A methionine in one strand of electron transfer flavoprotein subunit beta sat at the heart of this site, its backbone hydrogen-bonded to the CDR2 loop of a 115-residue nanobody. None of these nanobodies was made or assayed, so all structures and outcomes are computed predictions.

Target sequence: MSEKFIVMTYRKNRGNLVPGEMRQASNPISAERIAGAMAPRFAGVAAYAVQVDEETGDMTEPRLLARHGEIADLLAA

Starting nanobody: EVQLVESGGGLVQAGESLRLSCAASGSEGKFLYMGWYRQPPGKQREGVAAIVLGGLIVYAESVKGRFAISKANAKNTVYLQMNSLRPEDTAVYYCKVEDDYGDYWGQGTQVTVSS

Numbering is sequential along each chain, with no antibody scheme. The methionine was target Met59. Nearby, CDR2 covered target Met8, Pro19, Pro62 and Leu74, while CDR3 reached target Arg11 and Asn13 and the framework met the target's C-terminal tail, Leu75 to Ala77. Each design changed the baseline, the best nanobody so far.

## Design 1: A50V, Y59F

A50V and Y59F, both in CDR2, left the score about level, and neither was kept. Binder Val50 packed against target Leu75, which the alanine had only grazed. Binder Phe59 stayed as peripheral as the tyrosine, suggesting that the hydroxyl had contributed little.

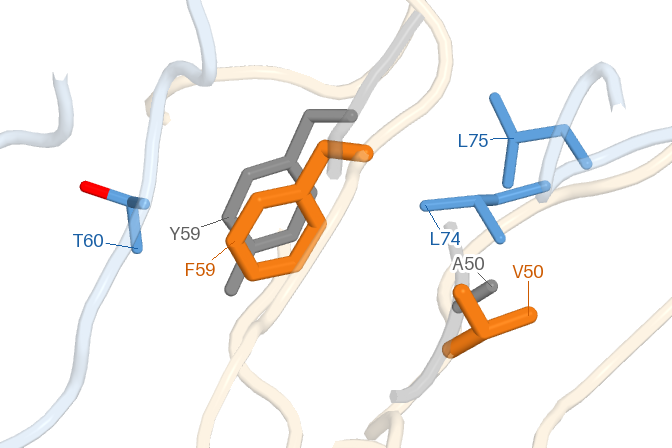
A50V and Y59F near target Thr60, Leu74 and Leu75, with old side chains in gray, new ones in orange and target residues in blue. In every panel, a dashed line is a polar contact in that particular model; the text goes by what most predictions agree on, which may be fewer bonds.

## Design 2: G55T, D103T

With G55T in CDR2 and D103T in CDR3, the design was superior by the score and became the baseline. Binder Thr55 retained the glycine's backbone hydrogen bond to target Met59 and added a side chain that rested on target Met22. Binder Thr103 hydrogen-bonded to target Asn16, which the aspartate had hardly reached. Either addition could have helped.

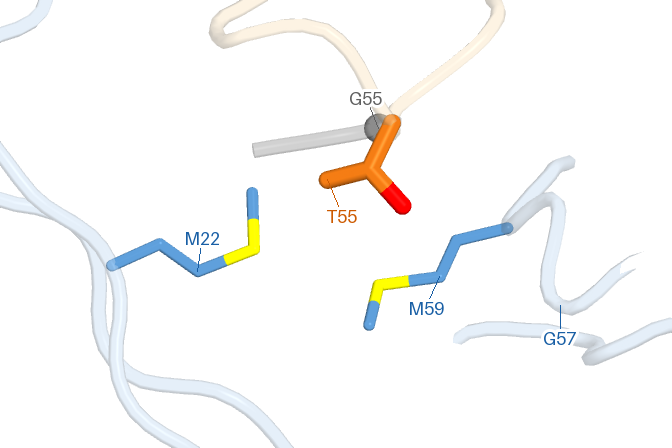
G55T beside target Met22, Gly57 and Met59.

## Design 3: V52W, T55R, V58M

The CDR2 changes V52W, T55R and V58M scored as far inferior and were discarded. Binder Trp52 kept the valine's contacts and reached target Ala72, while Met58 had the same partners as before. Binder Arg55 held the backbone bond but gave up target Met22, and neighboring Leu53 lost target Gly20. The extra bulk may have displaced a closely fitted loop.

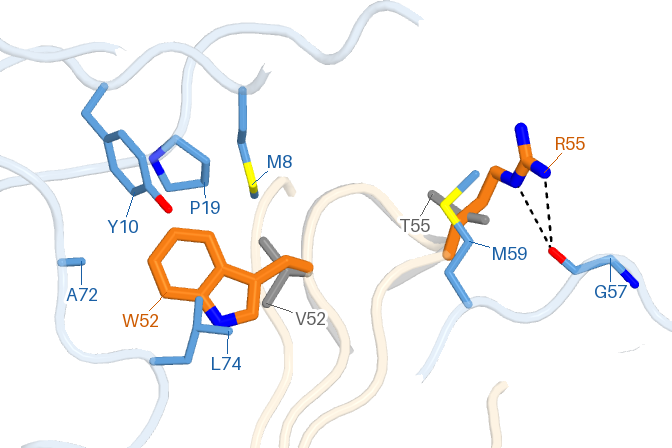
V52W and T55R among target Met8, Pro19, Met59, Ala72 and Leu74.

## Design 4: A50Y, L53M, D100N

Combining A50Y and L53M in CDR2 with D100N in CDR3 gave a far inferior design. Binder Leu53 had spanned target Met8 and Pro19 through Met22, whereas the methionine missed Met8 and Gly20. Binder Asn100 reduced a salt bridge with target Arg11 to a hydrogen bond. Binder Tyr50 only skimmed the tail, where Tyr33 and Tyr37 lost their hydrogen bonds to the target backbone, perhaps through crowding.

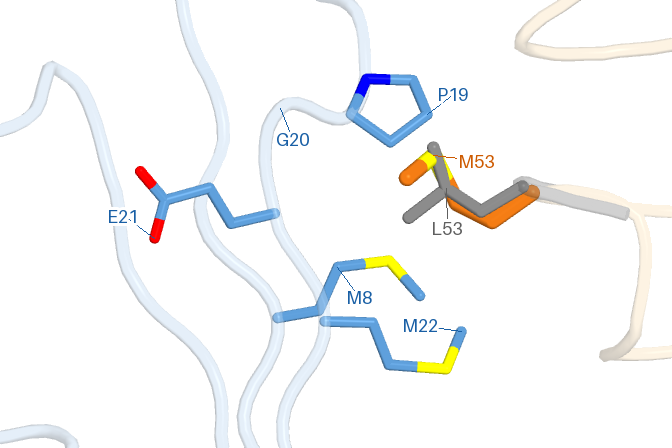
L53M against target Met8 and Pro19 through Met22.

## Design 5: V52Y, D100T

V52Y with D100T was inferior to the baseline by the score. Binder Tyr52 covered the same target residues as the valine, Met8, Pro19 and Leu74, so its ring found no new partner. Meanwhile binder Tyr33 lost its hydrogen bond to target Leu74, and Tyr37 came off target Leu75. Binder Thr100 kept the backbone bond to target Asn13 but could not form the salt bridge.

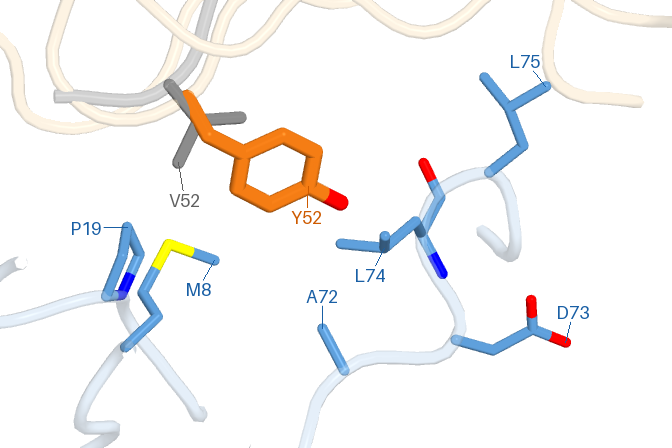
V52Y near target Met8, Pro19, Leu74 and Leu75.

## Design 6: L32I, L53R, Y101K

The score hardly moved with L32I, L53R and Y101K, and the baseline stood. In CDR1, binder Ile32 settled onto target Val18 and Pro19, which the leucine had only brushed. Binder Arg53 traded much of the leucine's packing for a hydrogen bond to the backbone of target Gly20, while still touching Met22. Binder Lys101 remained marginal, and Asp100 lost its salt bridge. Gains and losses may have cancelled.

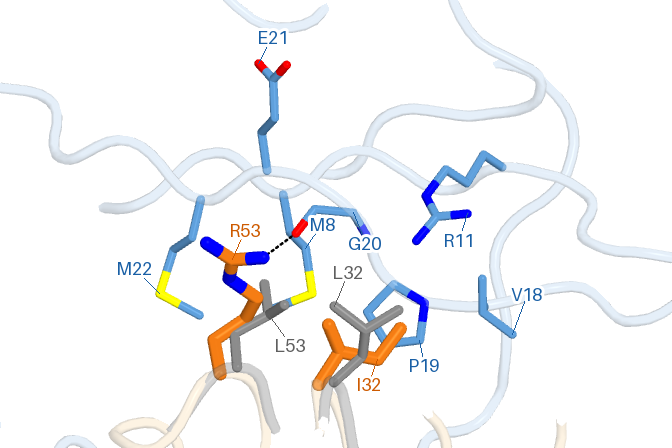
L53R and L32I along target Arg11 and Val18 through Met22.

## Design 7: L53H, Y59W

L53H and Y59W were on a par with the baseline and were not adopted. Like the arginine, binder His53 hydrogen-bonded to the backbone of target Gly20, and it packed on Glu21 and Met22. A polar bond to this strand could apparently offset some lost hydrophobic contact. Binder Trp59 still only grazed target Leu75, and a new salt bridge between binder Lys64 and target Glu61 brought no net gain.

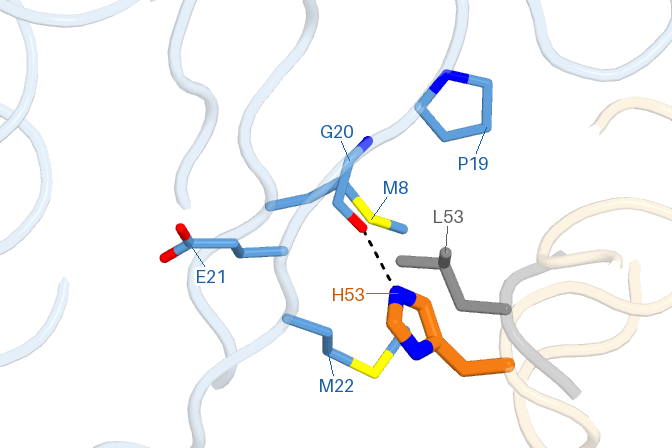
L53H beside target Gly20, Glu21 and Met22.

## Design 8: K30E, Y33L, I57L

K30E and Y33L in CDR1, together with I57L in CDR2, proved superior by the score, and all were carried forward. Binder position 30 had no stable contact either way, and Leu57 reproduced the isoleucine's contacts with target Asp58, Met59 and Thr60. Binder Leu33 surrendered the tyrosine's packing and hydrogen bond at target Leu74.

The tail contacts also shifted. Binder Lys96 replaced Tyr37 in bonding to the backbone of target Ala76, and binder Arg45 packed on target Ala77. Removing the ring may have allowed this, though no change was isolated.

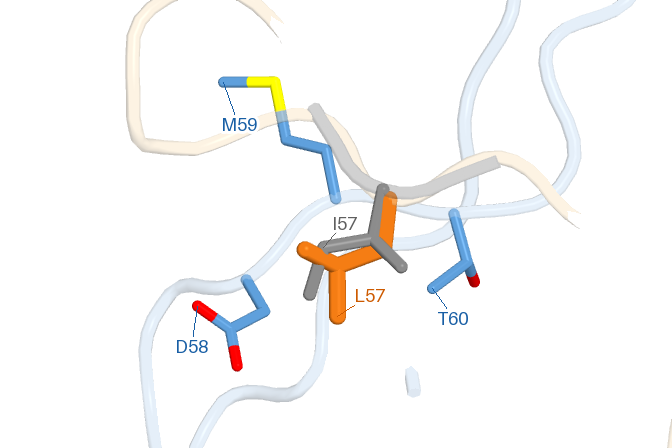
I57L alongside target Asp58, Met59 and Thr60.

## Design 9: L56M, D100N, G102V

An inferior score followed L56M, D100N and G102V, so the baseline held. Binder Met56 matched the leucine's contacts with target Met8, Met59 and Pro62. Binder Asn100 again replaced the salt bridge with a hydrogen bond, and Val102 made only a glancing contact, as the glycine had. The contacts did not settle the cause, although CDR3 may have needed the glycine's flexibility.

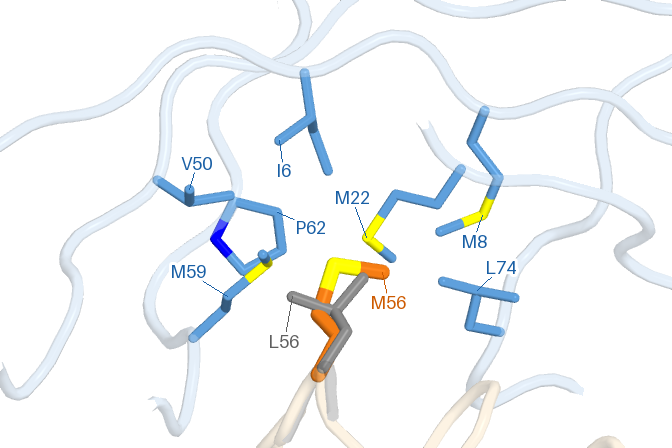
L56M among target Met8, Met59, Pro62 and Leu74.

## Design 10: D100S, Y101H

D100S and Y101H, adjacent in CDR3, tied roughly with the baseline and were left behind. Binder Ser100 lost the salt bridge to target Arg11 but kept the backbone bond to target Asn13. Binder His101, like the tyrosine, scarcely met the target. The charge pair thus looked dispensable, plausibly because water competes for such groups, and its loss was a weak explanation for the earlier declines.

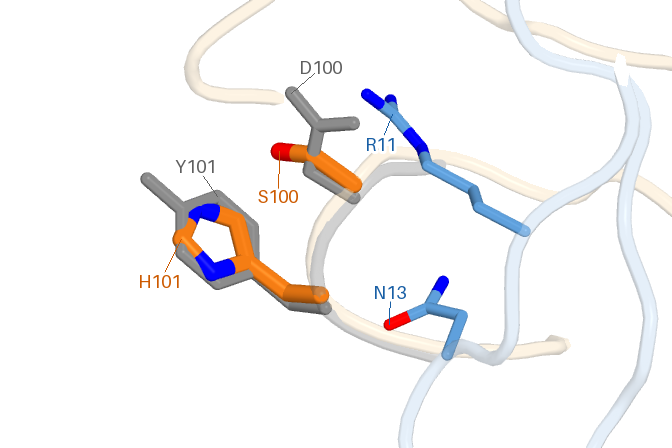
D100S and Y101H near target Arg11 and Asn13.

## Design 11: L32G, E98I

By the score, L32G with E98I was superior, and the pair entered the baseline. Binder Leu32 had packed on target Val18, with Glu98 barely in reach. Now Gly32 left room and Ile98 took over from CDR3, putting a branched hydrocarbon against the valine where there had been a carboxylate. Binder Asp99 gained a backbone bond to target Asn16, and Thr103 regained its bond to that residue, which had lapsed. The two changes may have worked as an exchange.

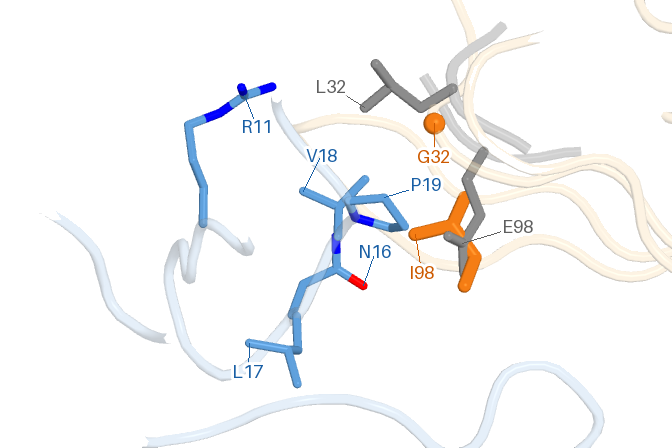
L32G and E98I by target Asn16, Val18 and Pro19.

## Design 12: V52I, K96V

V52I and K96V produced a far inferior score and were dropped. Binder Ile52 kept all the valine's partners, but Val96 had no way to replace the lysine's hydrogen bond to target Ala76. Binder Tyr37 and Arg45 lost packing on the tail, and Asp99 lost its bond to target Asn16. These losses pointed toward the lysine, although the larger residue at 52 could also have contributed.

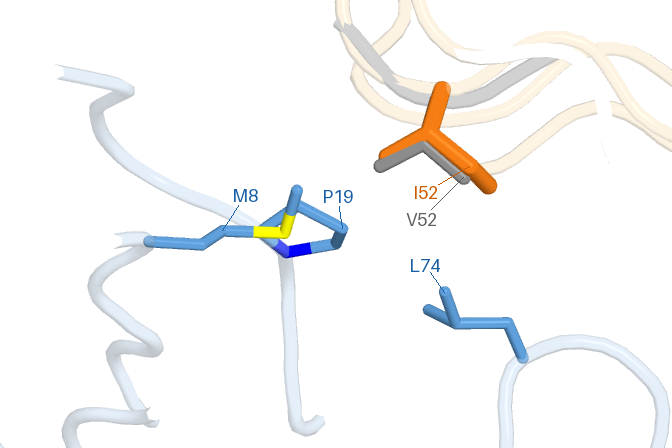
V52I against target Met8, Pro19 and Leu74.

## Design 13: L53G, Y59R, D100N

The design carrying L53G, Y59R and D100N was far inferior by the score. Binder Gly53 abandoned the leucine's whole patch, from target Met8 to the Pro19 to Met22 stretch, with no compensating hydrogen bond. Binder Arg59 remained peripheral, and Asn100 bonded to target Arg11 without the charge pair. The vacated patch seemed the likeliest cause.

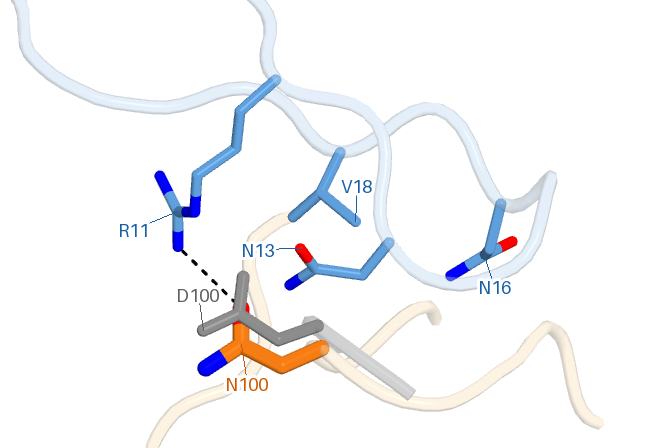
D100N near target Arg11, Asn13 and Asn16.

## Design 14: L33T, G102F

L33T plus G102F came out inferior, leaving the baseline in place. Binder Thr33 was as loosely engaged as the leucine. Binder Phe102 packed on target Arg14, beyond the glycine's reach, but Asp99 and Thr103 both lost their bonds to target Asn16, and Arg45 left target Ala77. The ring may have pulled CDR3 out of position, and new backbone bonds from binder Tyr37 and Thr55 did not make up the difference.

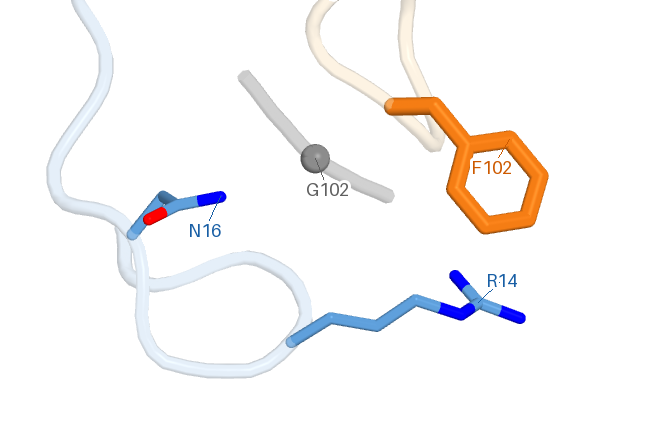
G102F near target Arg14 and Asn16.

## Design 15: L53V, L56D

With L53V and L56D the score was far inferior. The complex could not be modelled with confidence, so the new contacts were unknown. Binder Leu53 had covered the patch around target Pro19 and Met22, and Leu56 had rested on target Met59 and Pro62. Shortening one and putting a charge into the other's nonpolar surroundings probably undermined CDR2.

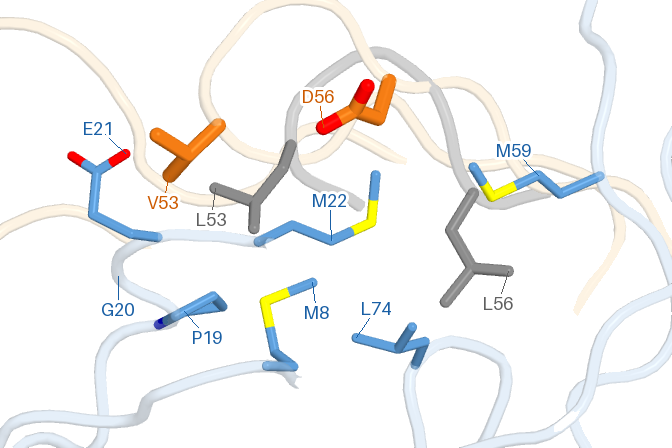
L53V and L56D with target Met8, Pro19, Met22 and Met59.

## Design 16: K96H, G102Q

K96H and G102Q in CDR3 were far inferior by the score and were set aside. Binder His96, shorter than lysine, lost the bond to target Ala76, and Arg45 again left target Ala77. Binder Gln102 stayed at the fringe of target Asn16, while both hydrogen bonds to that asparagine disappeared. New packing of binder Tyr101 on target Arg14 did not compensate.

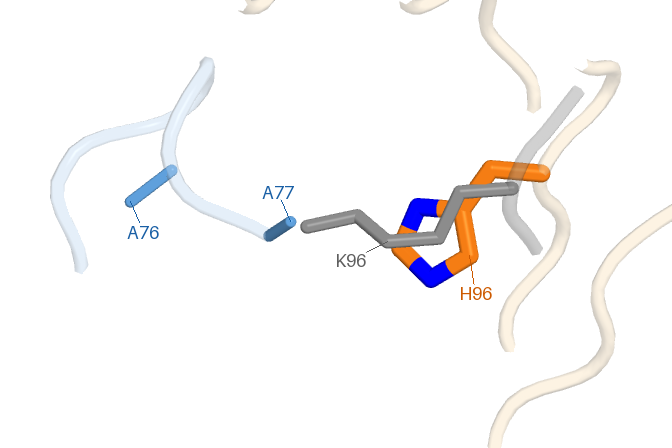
K96H near target Ala76 and Ala77.

## Design 17: L57M, K96W, T103S

Together, L57M, K96W and T103S scored as far inferior. Binder Met57 kept the backbone bond to target Met59 but lost packing on Thr60, and binder Ser103 no longer held target Asn16. Binder Trp96 packed on target Ala77 instead of bonding to Ala76, and Tyr37 gained backbone bonds to the tail. As with each lysine replacement, the contacts of binder Arg45 and Asp99 vanished, suggesting that Lys96 supported a wider arrangement.

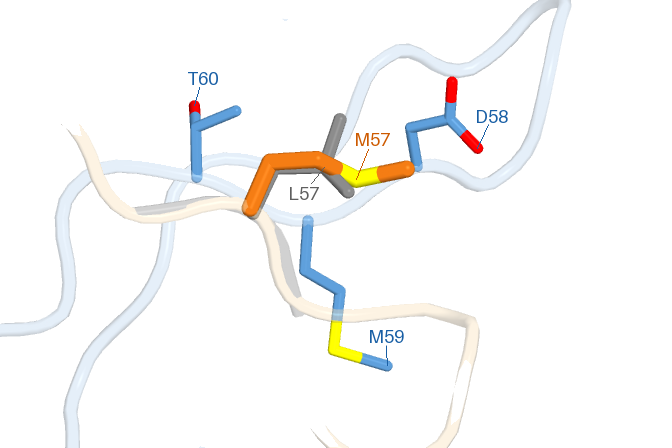
L57M alongside target Asp58, Met59 and Thr60.

## Design 18: T55V, L57P

T55V and L57P left the design far inferior to the baseline by the score. Binder Val55 still packed on target Met22, and Pro57 made only slight contacts where the leucine had packed, but both backbone hydrogen bonds to target Met59 were gone. Proline lacks an amide hydrogen and restricts the backbone, so it probably broke the pairing with the target strand.

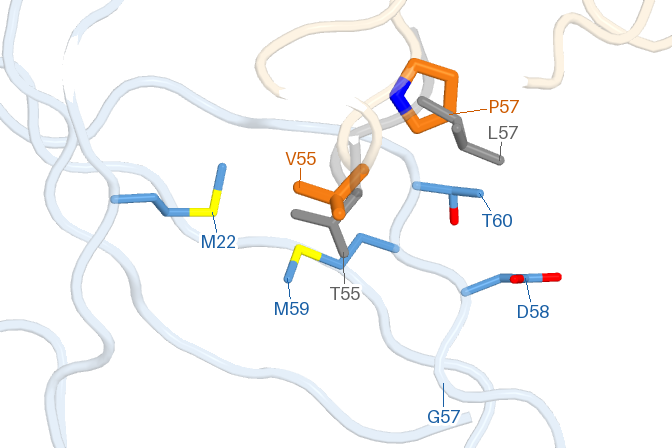
L57P and T55V along target Met22 and Gly57 through Thr60.

## What the target wanted

Design 11 was the best overall, far superior to the start by the score and with a confidently predicted interface. It carried K30E, L32G, Y33L, G55T, I57L, E98I and D103T.

Final nanobody: EVQLVESGGGLVQAGESLRLSCAASGSEGEFGLMGWYRQPPGKQREGVAAIVLGTLLVYAESVKGRFAISKANAKNTVYLQMNSLRPEDTAVYYCKVIDDYGTYWGQGTQVTVSS

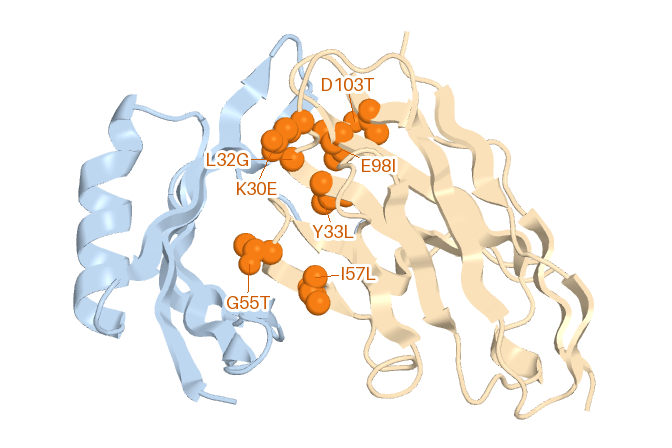
The final complex, with the target in pale blue, the binder in pale orange and side chains that differ from the start as orange spheres.

The predictions favored a CDR2 that paired with the backbone of target Met59 through binder Thr55 and Leu57, flanked by aliphatic side chains. Binder Val52, Leu56 and Val58 covered the nonpolar surface around target Met8, Pro19, Pro62 and Leu74. Position 53 suited leucine, although arginine or histidine bonding to target Gly20 was tolerated.

Beyond CDR2, they favored binder Lys96 bonding to the backbone of target Ala76, with Tyr37, Arg45 and Trp105 around the tail. They also favored hydrophobic Ile98 on target Val18, paired with a small residue at binder position 32, and Asp99 and Thr103 holding target Asn16. Binder positions 59 and 101 appeared permissive, and the Asp100 salt bridge optional.

Designs scored lower when they enlarged binder Val52, shortened Leu53, put a charge at 56 or proline at 57, or replaced Lys96 or Gly102. Each of these came with other changes, so the recurring patterns were firmer guides than any single result.